A tryptophan on one strand of the target, a LysR substrate binding domain protein from Streptomyces, lies beside a hydrophobic patch that meets the third helix of a 63-residue minibinder. Nothing here is measured: all structures and outcomes come from computational prediction.

Target sequence: MEVATSWLPVREPDLTVGPAVAIEPLVLMVAADHPLTTRDRVSMEDLADWQLPHSAAPIPEYWQQTLVPTHTPGGRPIRRGPKVSTIQEVAAVVAAGEAICLIHGDAAQYYQWPGLRYLRPYDAPLGTWVLIWPTAGETDLVQALAQAARDAGPHSR

Starting binder sequence: MSEKEKAEVIALLEDMYESYSKGTVPKYFKKLIKEGDDSFFDSMHQGATPDVLKNILENLKKK

Computed backbone of the complex, before any changes:
């Protein structure tokens, strides 16, 4: 039996979306000396003045836009800059000041490299994490796990 | 849930936790996200998922 976590939205017809397991605002990875670090606060509107790295891998566009939006909330276009494959490549281009990057807050704790800093845009969208599983592979055990997740409630920061 | 089913759910959660902690992603996740080695997006799952699974596991063990 295979159950995974994912963040919303999930628009794949062969997957069942289960209960929410975490909800938290996105965070912004920047170079430690980035001009944005001198601001009292940052906004998602600020992304229009910088480039975001984007995936070298073929992923659905709606999925990529969850971390690599094409427009700010105010409708300003956001440029996609470096094409990256790995988190190490992301860290390198961001540390060099060539791009800034949105990531999930829970993931940020595992990617604490020298030369990077994390900022919290005051209007950052929420990342909602869910359980997912193949609909055809659903079992009573999967349903029991889903109920355990509902009982626990989503982790929130 | 029965004690047997609870034990099976705990075992499943522990298996998932160990898999994600080692950077192993379920096969169908690669269908959704991408094929190949660790991508930036796969790294988000690796970094975030252990804490989420641990929360469910700890809550279940308290009952």
């Amino acid at each position: 039996m295979e159950v995974a976590t994912s963040w919303l939205p999930v628009r794949e017809p062969d997957l069942t979306v289960g209960p929410a397991v975490a909800i938290e605002p996105l965070v912004l990875m920047v170079a430690a000396d980035h001009p944005l670090t001198t601001r009292d606060r940052v906004s998602m509107e600020d992304l229009a003045d910088w480039q975001l790295p984007h995936s070298a891998a073929p992923i659905p566009e709606y999925w990529q836009q969850t971390l690599v939006p094409t427009h700010t909330p105010g409708g300003r276009p956001i440029r996609r800059g470096p094409k990256v494959s790995t988190i190490q490549e992301v860290a390198a281009v961001v540390a060099a000041g060539e791009a800034i990057c949105l990531i999930h807050g829970d993931a940020a704790q595992y990617y604490q490299w020298p030369g990077l800093r994390y900022l919290r845009p005051y209007d950052a969208p929420l990342g909602t994490w869910v359980l997912i599983w193949p609909t055809a592979g659903e079992t009573d055990l999967v349903q029991a796990l889903a109920q355990a997740a509902r009982d626990a409630g989503p982790h929130s920061r | 849930m029965s004690e047997k089913e609870k034990a099976e759910v705990i075992a499943l959660l522990e298996d998932m936790y160990e898999s994600y902690s080692k950077g192993t992603v379920p096969k169908y996740f690669k269908k959704l996200i991408k094929e190949g080695d660790d991508s930036f997006f796969d790294s988000m799952h690796q970094g975030a998922t252990p804490d989420v699974l641990k929360n469910i596991l700890e809550n279940l063990k308290k009952k």

That tryptophan is target W7, and binder F41 and M44 initially rest against it. Binder helix 1 and the end of helix 3 lie along the target helix bearing L141, L145 and A148, while helix 2 meets the target's N-terminal segment. Each candidate edits the baseline, the best binder so far.

The F40Q candidate is set against the baseline, and its predicted binding is indistinguishable. Binder F40, in helix 3, lies among target L67, I87, V90, C101 and I103, whereas the polar glutamine makes no lasting contact. The contacts do not explain why this loss is tolerated. The edit is not kept.

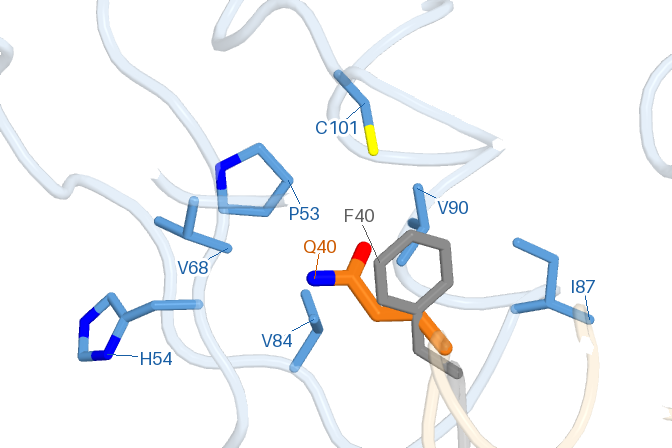
F40Q near target V84, I87, V90 and C101, with the old side chain gray, the new one orange and target residues blue. The close-ups each come from a single predicted structure, whose polar contacts are dashed; the discussion ignores those that don't recur across predictions.

After E5A, V9I and F29L, modelled binding moves neither up nor down, and the baseline stands. In binder helix 1, alanine gives up the contact with target A144, while isoleucine meets target A144 and L145 as valine does. Position 29, in helix 2, only grazes the target in either form.

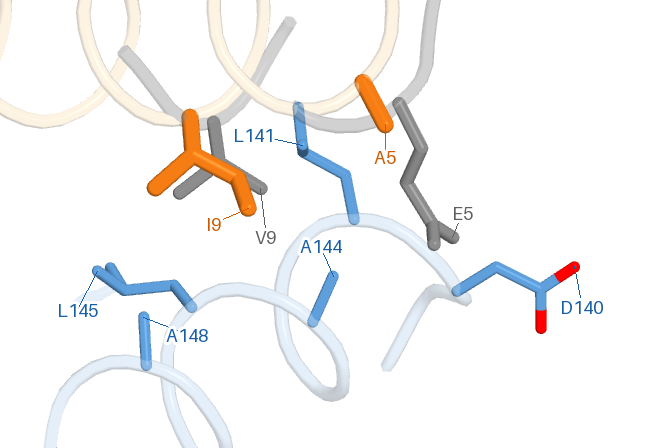
E5A and V9I beside target L141, A144 and L145.

The verdict on L12K with F29V is improved predicted binding, and both edits enter the baseline. Binder position 12 leaves target L141 and L145 for target M1, and the smaller V29 settles against target A4. A closer fit at the target's N-terminus may help, but neither edit is isolated.

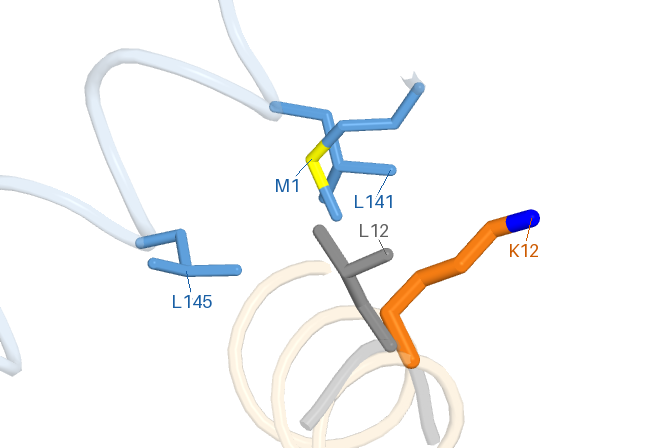
L12K with target M1, L141 and L145.

Set against this baseline, V29I with F40I is predicted to be inferior and is dropped. Binder I29 adds target I132, while I40 retains target T86, I87 and V90 but loses L67, C101, I103 and the backbone hydrogen bond to S85. Lost contact alone is a doubtful explanation, since F40Q sheds more without penalty.

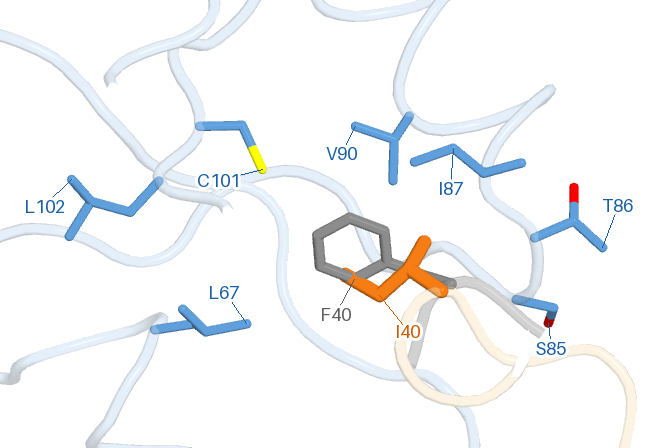
F40I among target L67, S85, I87, V90 and C101.

With K12V, I56M and L60K, predicted binding moves sharply downward, and the edits are discarded. In the baseline, binder K12 touches target M1, I56 covers target A148 and A149, and L60 also meets A148. A charge may suit that alanine surface poorly, but no reliable pose emerges to show it.

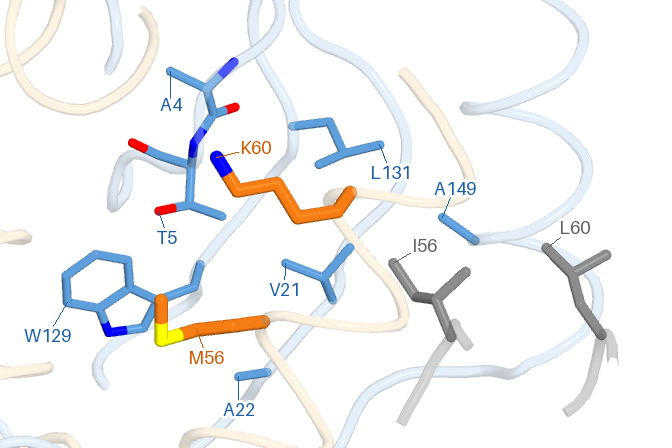
I56M and L60K laid onto the earlier design's pose, with target V21, W129 and A149.

The verdict on L32K with L60P is greatly reduced predicted binding, so neither stays. Binder L32 only brushes target L15 and I132, while L60 rests on target A148. Proline could disrupt the end of helix 3, although the candidate again has no dependable placement.

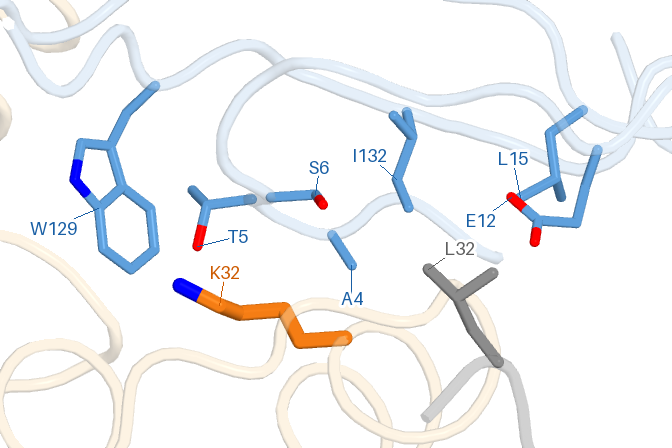
L32K laid onto the earlier design's pose, near target E12, L15 and I132.

The candidate with E5Y, L13E and I56F proves far inferior in the prediction and is rejected. Binder E5 skims target D140 and L141, L13 contacts target L145, and I56 faces the target's paired alanines. An acid against leucine or a crowded phenylalanine could be responsible, but the pose is too uncertain to tell.

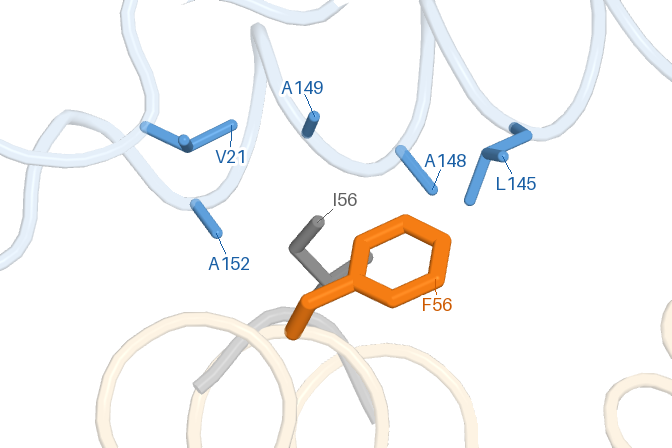
I56F near target L145, A148 and A149.

After I33W, E35W and T49L, computed binding holds level, leaving the baseline in place. In the binder's loop, previously peripheral positions gain contacts: W33 with target S6, E12 and I132, and W35 with target E12, I59, P60 and W63. However, binder L49 trades a hydrogen bond to target T5 for contact with W129, and the pose shifts, pulling binder F40 from target I87 and V90. Gains and losses may cancel.

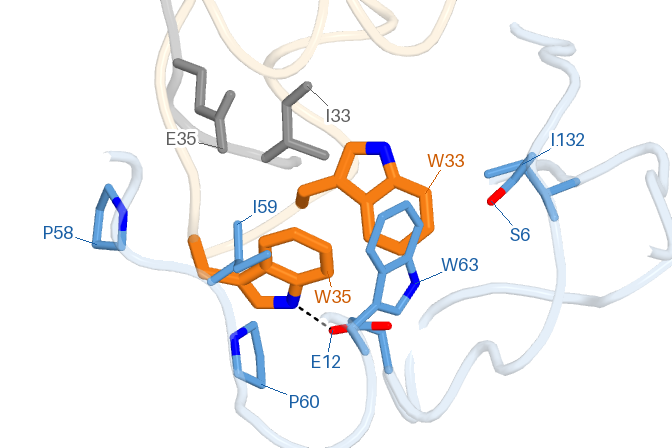
I33W and E35W near target E12, P60, W63 and I132, with the old binder laid onto the new pose.

The verdict on N55F is reduced predicted binding, and asparagine stays. Binder N55, in helix 3, hydrogen-bonds to the backbone of target G153 and touches H155. Phenylalanine contacts target A152 and H155 but cannot form that bond, which suggests this loop favors a polar partner.

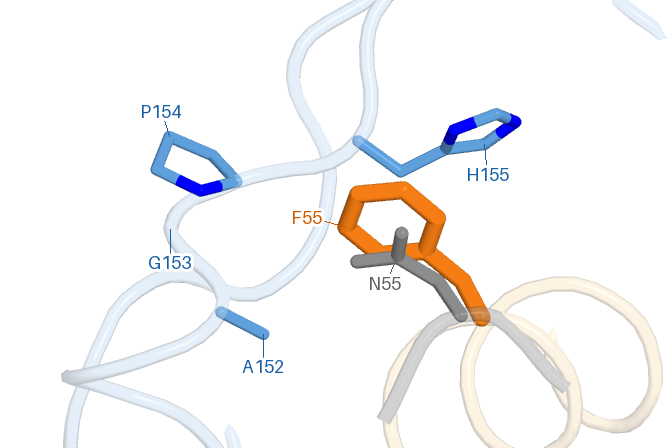
N55F beside target A152, G153 and H155.

Against the baseline, E5Y, M44L and A48K together are predicted to be superior, and all are carried forward. Binder Y5 spreads over target D140, L141 and A144, while L44 keeps target I103 and H104 from methionine's wider reach. Binder K48 retains contact with target W129 and adds salt bridges to E24 and D106. Charge pairing is a plausible contributor, though the edits are not separated.

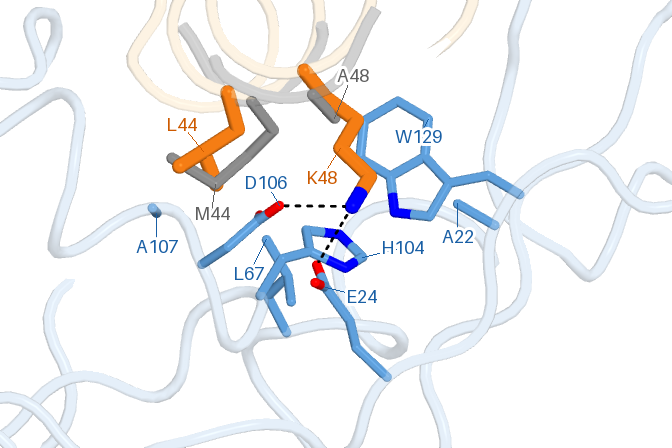
M44L and A48K with target E24, H104, D106 and W129.

Following M16Q, F41E and N55F, modelled binding falls steeply, and none is kept. Binder Q16 gains a hydrogen bond to the backbone of target V3, and F55 again loses the one to G153. Binder E41 bonds to target S55 and still touches W7 and W63, but gives up I59, Q64 and L67. A charge in this hydrophobic pocket probably adds to the cost of N55F.

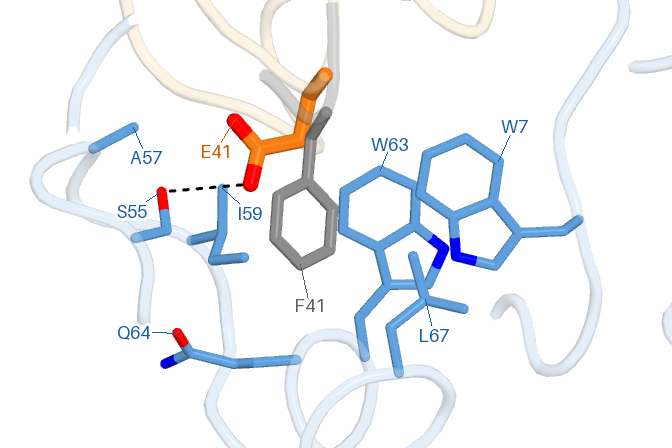
F41E among target W7, S55, I59, W63 and L67.

The verdict on L32F, N55F and N59D is much weaker predicted binding, so the baseline remains. Binder position 32 moves from target P134 to E12, P60 and W63, while D59 touches target A152 as asparagine does. Binder F55 lacks the bond to target G153, and Y28 loses its own to target V3. Both losses may contribute.

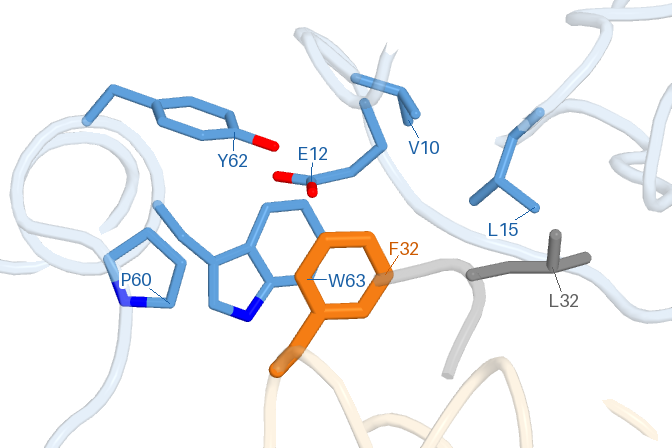
L32F near target E12, P60 and W63, with the old binder laid onto the new pose.

The M16Q, Y28F and I33L candidate is computed to be far inferior to the baseline and is set aside. Binder F28 still lies against target E2 and V3, but has no hydroxyl and loses the hydrogen bond to the V3 backbone. Binder Q16 bonds to that backbone instead, apparently without compensating, and position 33 stays marginal.

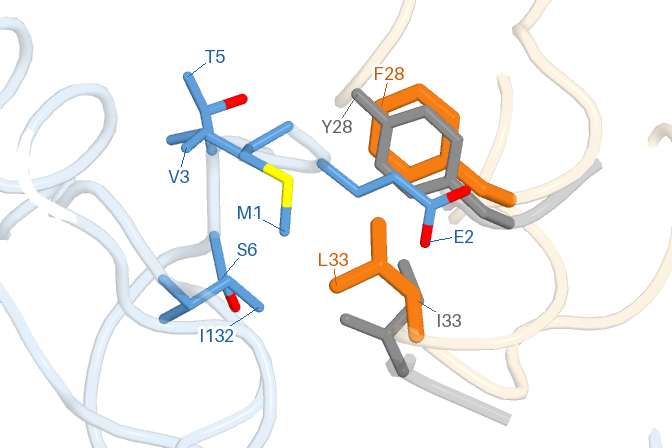
Y28F and I33L near target E2, V3, T5 and I132.

With I33E, L44G and I56L, predicted binding drops sharply, and the edits are dropped. Binder G44 abandons target I103 and H104, L56 keeps target A149 but not A148, and E33 just brushes target I59. The pose shifts, perhaps because glycine both leaves a gap and destabilizes helix 3.

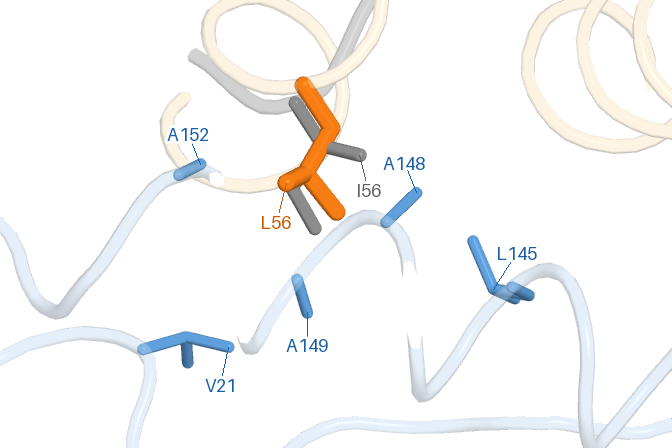
I56L beside target A148 and A149.

The verdict on K12W is improved predicted binding, and it joins the baseline. Binder W12 preserves lysine's contact and backbone hydrogen bond with target M1 and adds V3 and L145. The broad indole appears to help by bridging the target's N-terminus and its helix.

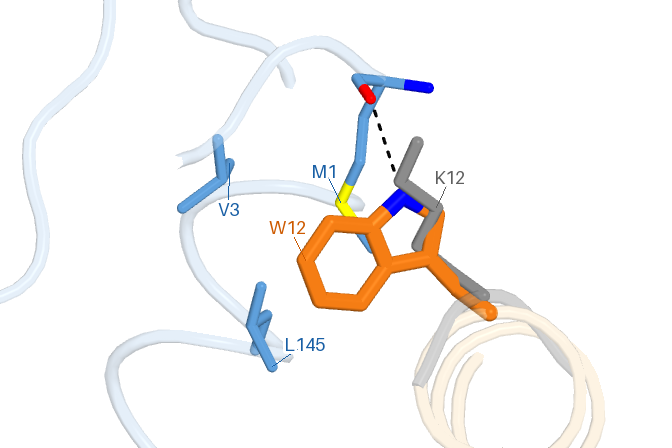
K12W with target M1, V3 and L145.

Compared with this baseline, M16Q, Y28F and L53F are predicted to be inferior and are not adopted. Binder F53 gains target T5, Q16 has no persistent partner, and F28 adds target A4 but again lacks the bond to V3. That bond may matter, although Y28F never appears without M16Q.

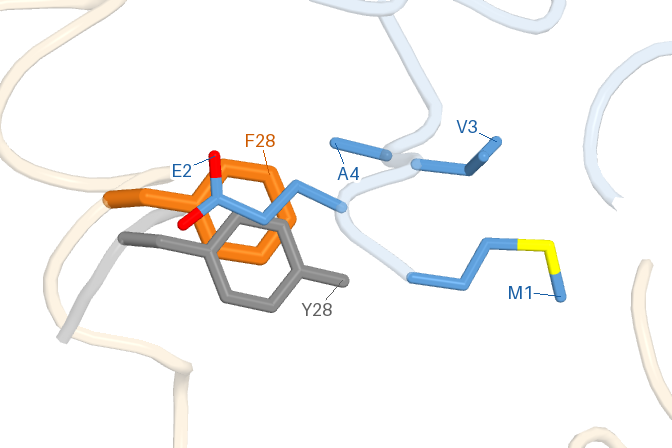
Y28F beside target E2, V3 and A4.

After W12L and E35A, modelled binding moves far downward, and both are discarded. Binder L12 touches only target M1, losing the hydrogen bond and the reach to V3 and L145. Binder A35 forfeits the contacts glutamate now makes with target W7 and W63. Either loss could contribute.

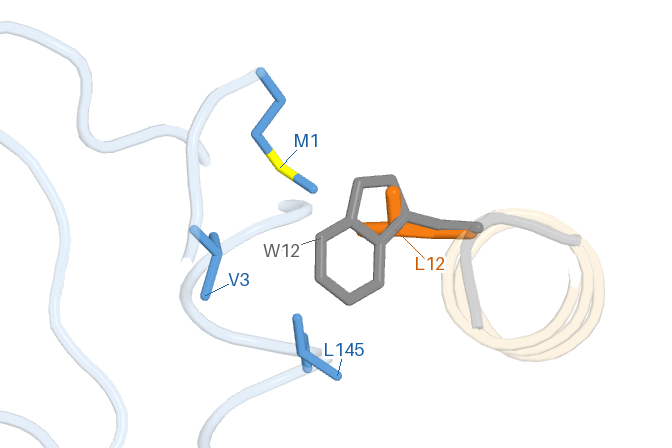
W12L with target M1, V3 and L145.

The verdict on I33L is unchanged predicted binding, and isoleucine remains. Both side chains only graze the target around T5, which suggests this binder loop position contributes little.

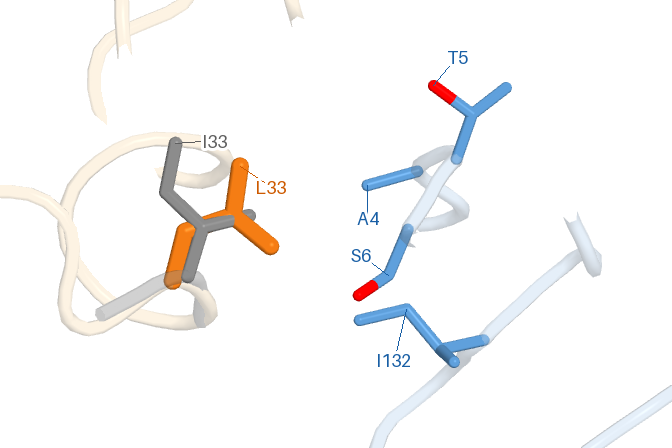
I33L near target T5, S6 and I132.

The best design carries E5Y, L12W, F29V, M44L and A48K. It has a confidently modelled interface and is predicted to bind far better than the start.

Final binder sequence: MSEKYKAEVIAWLEDMYESYSKGTVPKYVKKLIKEGDDSFFDSLHQGKTPDVLKNILENLKKK

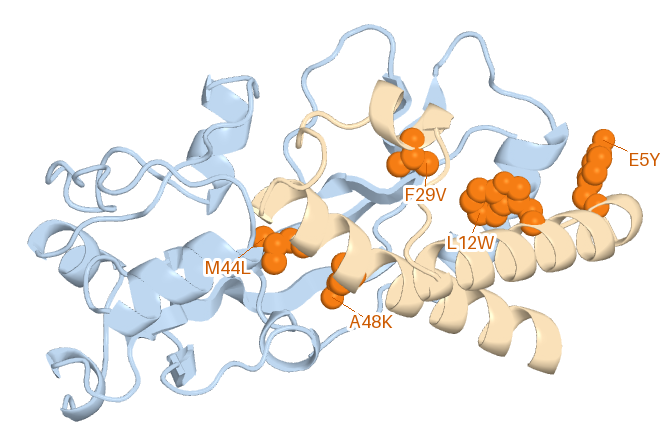
The final complex, with the target pale blue, the binder pale orange and side chains that differ from the start as orange spheres.

For this target, the predictions favor tryptophan at binder position 12, spanning target M1, V3 and L145, and asparagine over phenylalanine at 55, beside the target G153 backbone. These preferences have single-edit support.

Grouped edits suggest the rest. The favored binder places an aromatic ring at 41 against target W7 and W63, an aliphatic side chain at 44 against target I103, and lysine at 48 between target E24 and D106. Binder Y28 bonds to the target's N-terminal backbone, with a compact V29 nearby, while Y5, L13, I56 and L60 cover the target helix from L141 to A149. Binder F40 makes broad contact yet tolerates glutamine, and position 33 accepts a conservative swap.

The predictions disfavor combinations that put charge at binder 13, 41 or 60, put glycine or proline in helix 3, replace I56, or remove the hydroxyl of Y28. Additional hydrophobic contact does not by itself improve predicted binding, particularly where it costs a hydrogen bond to the target's backbone.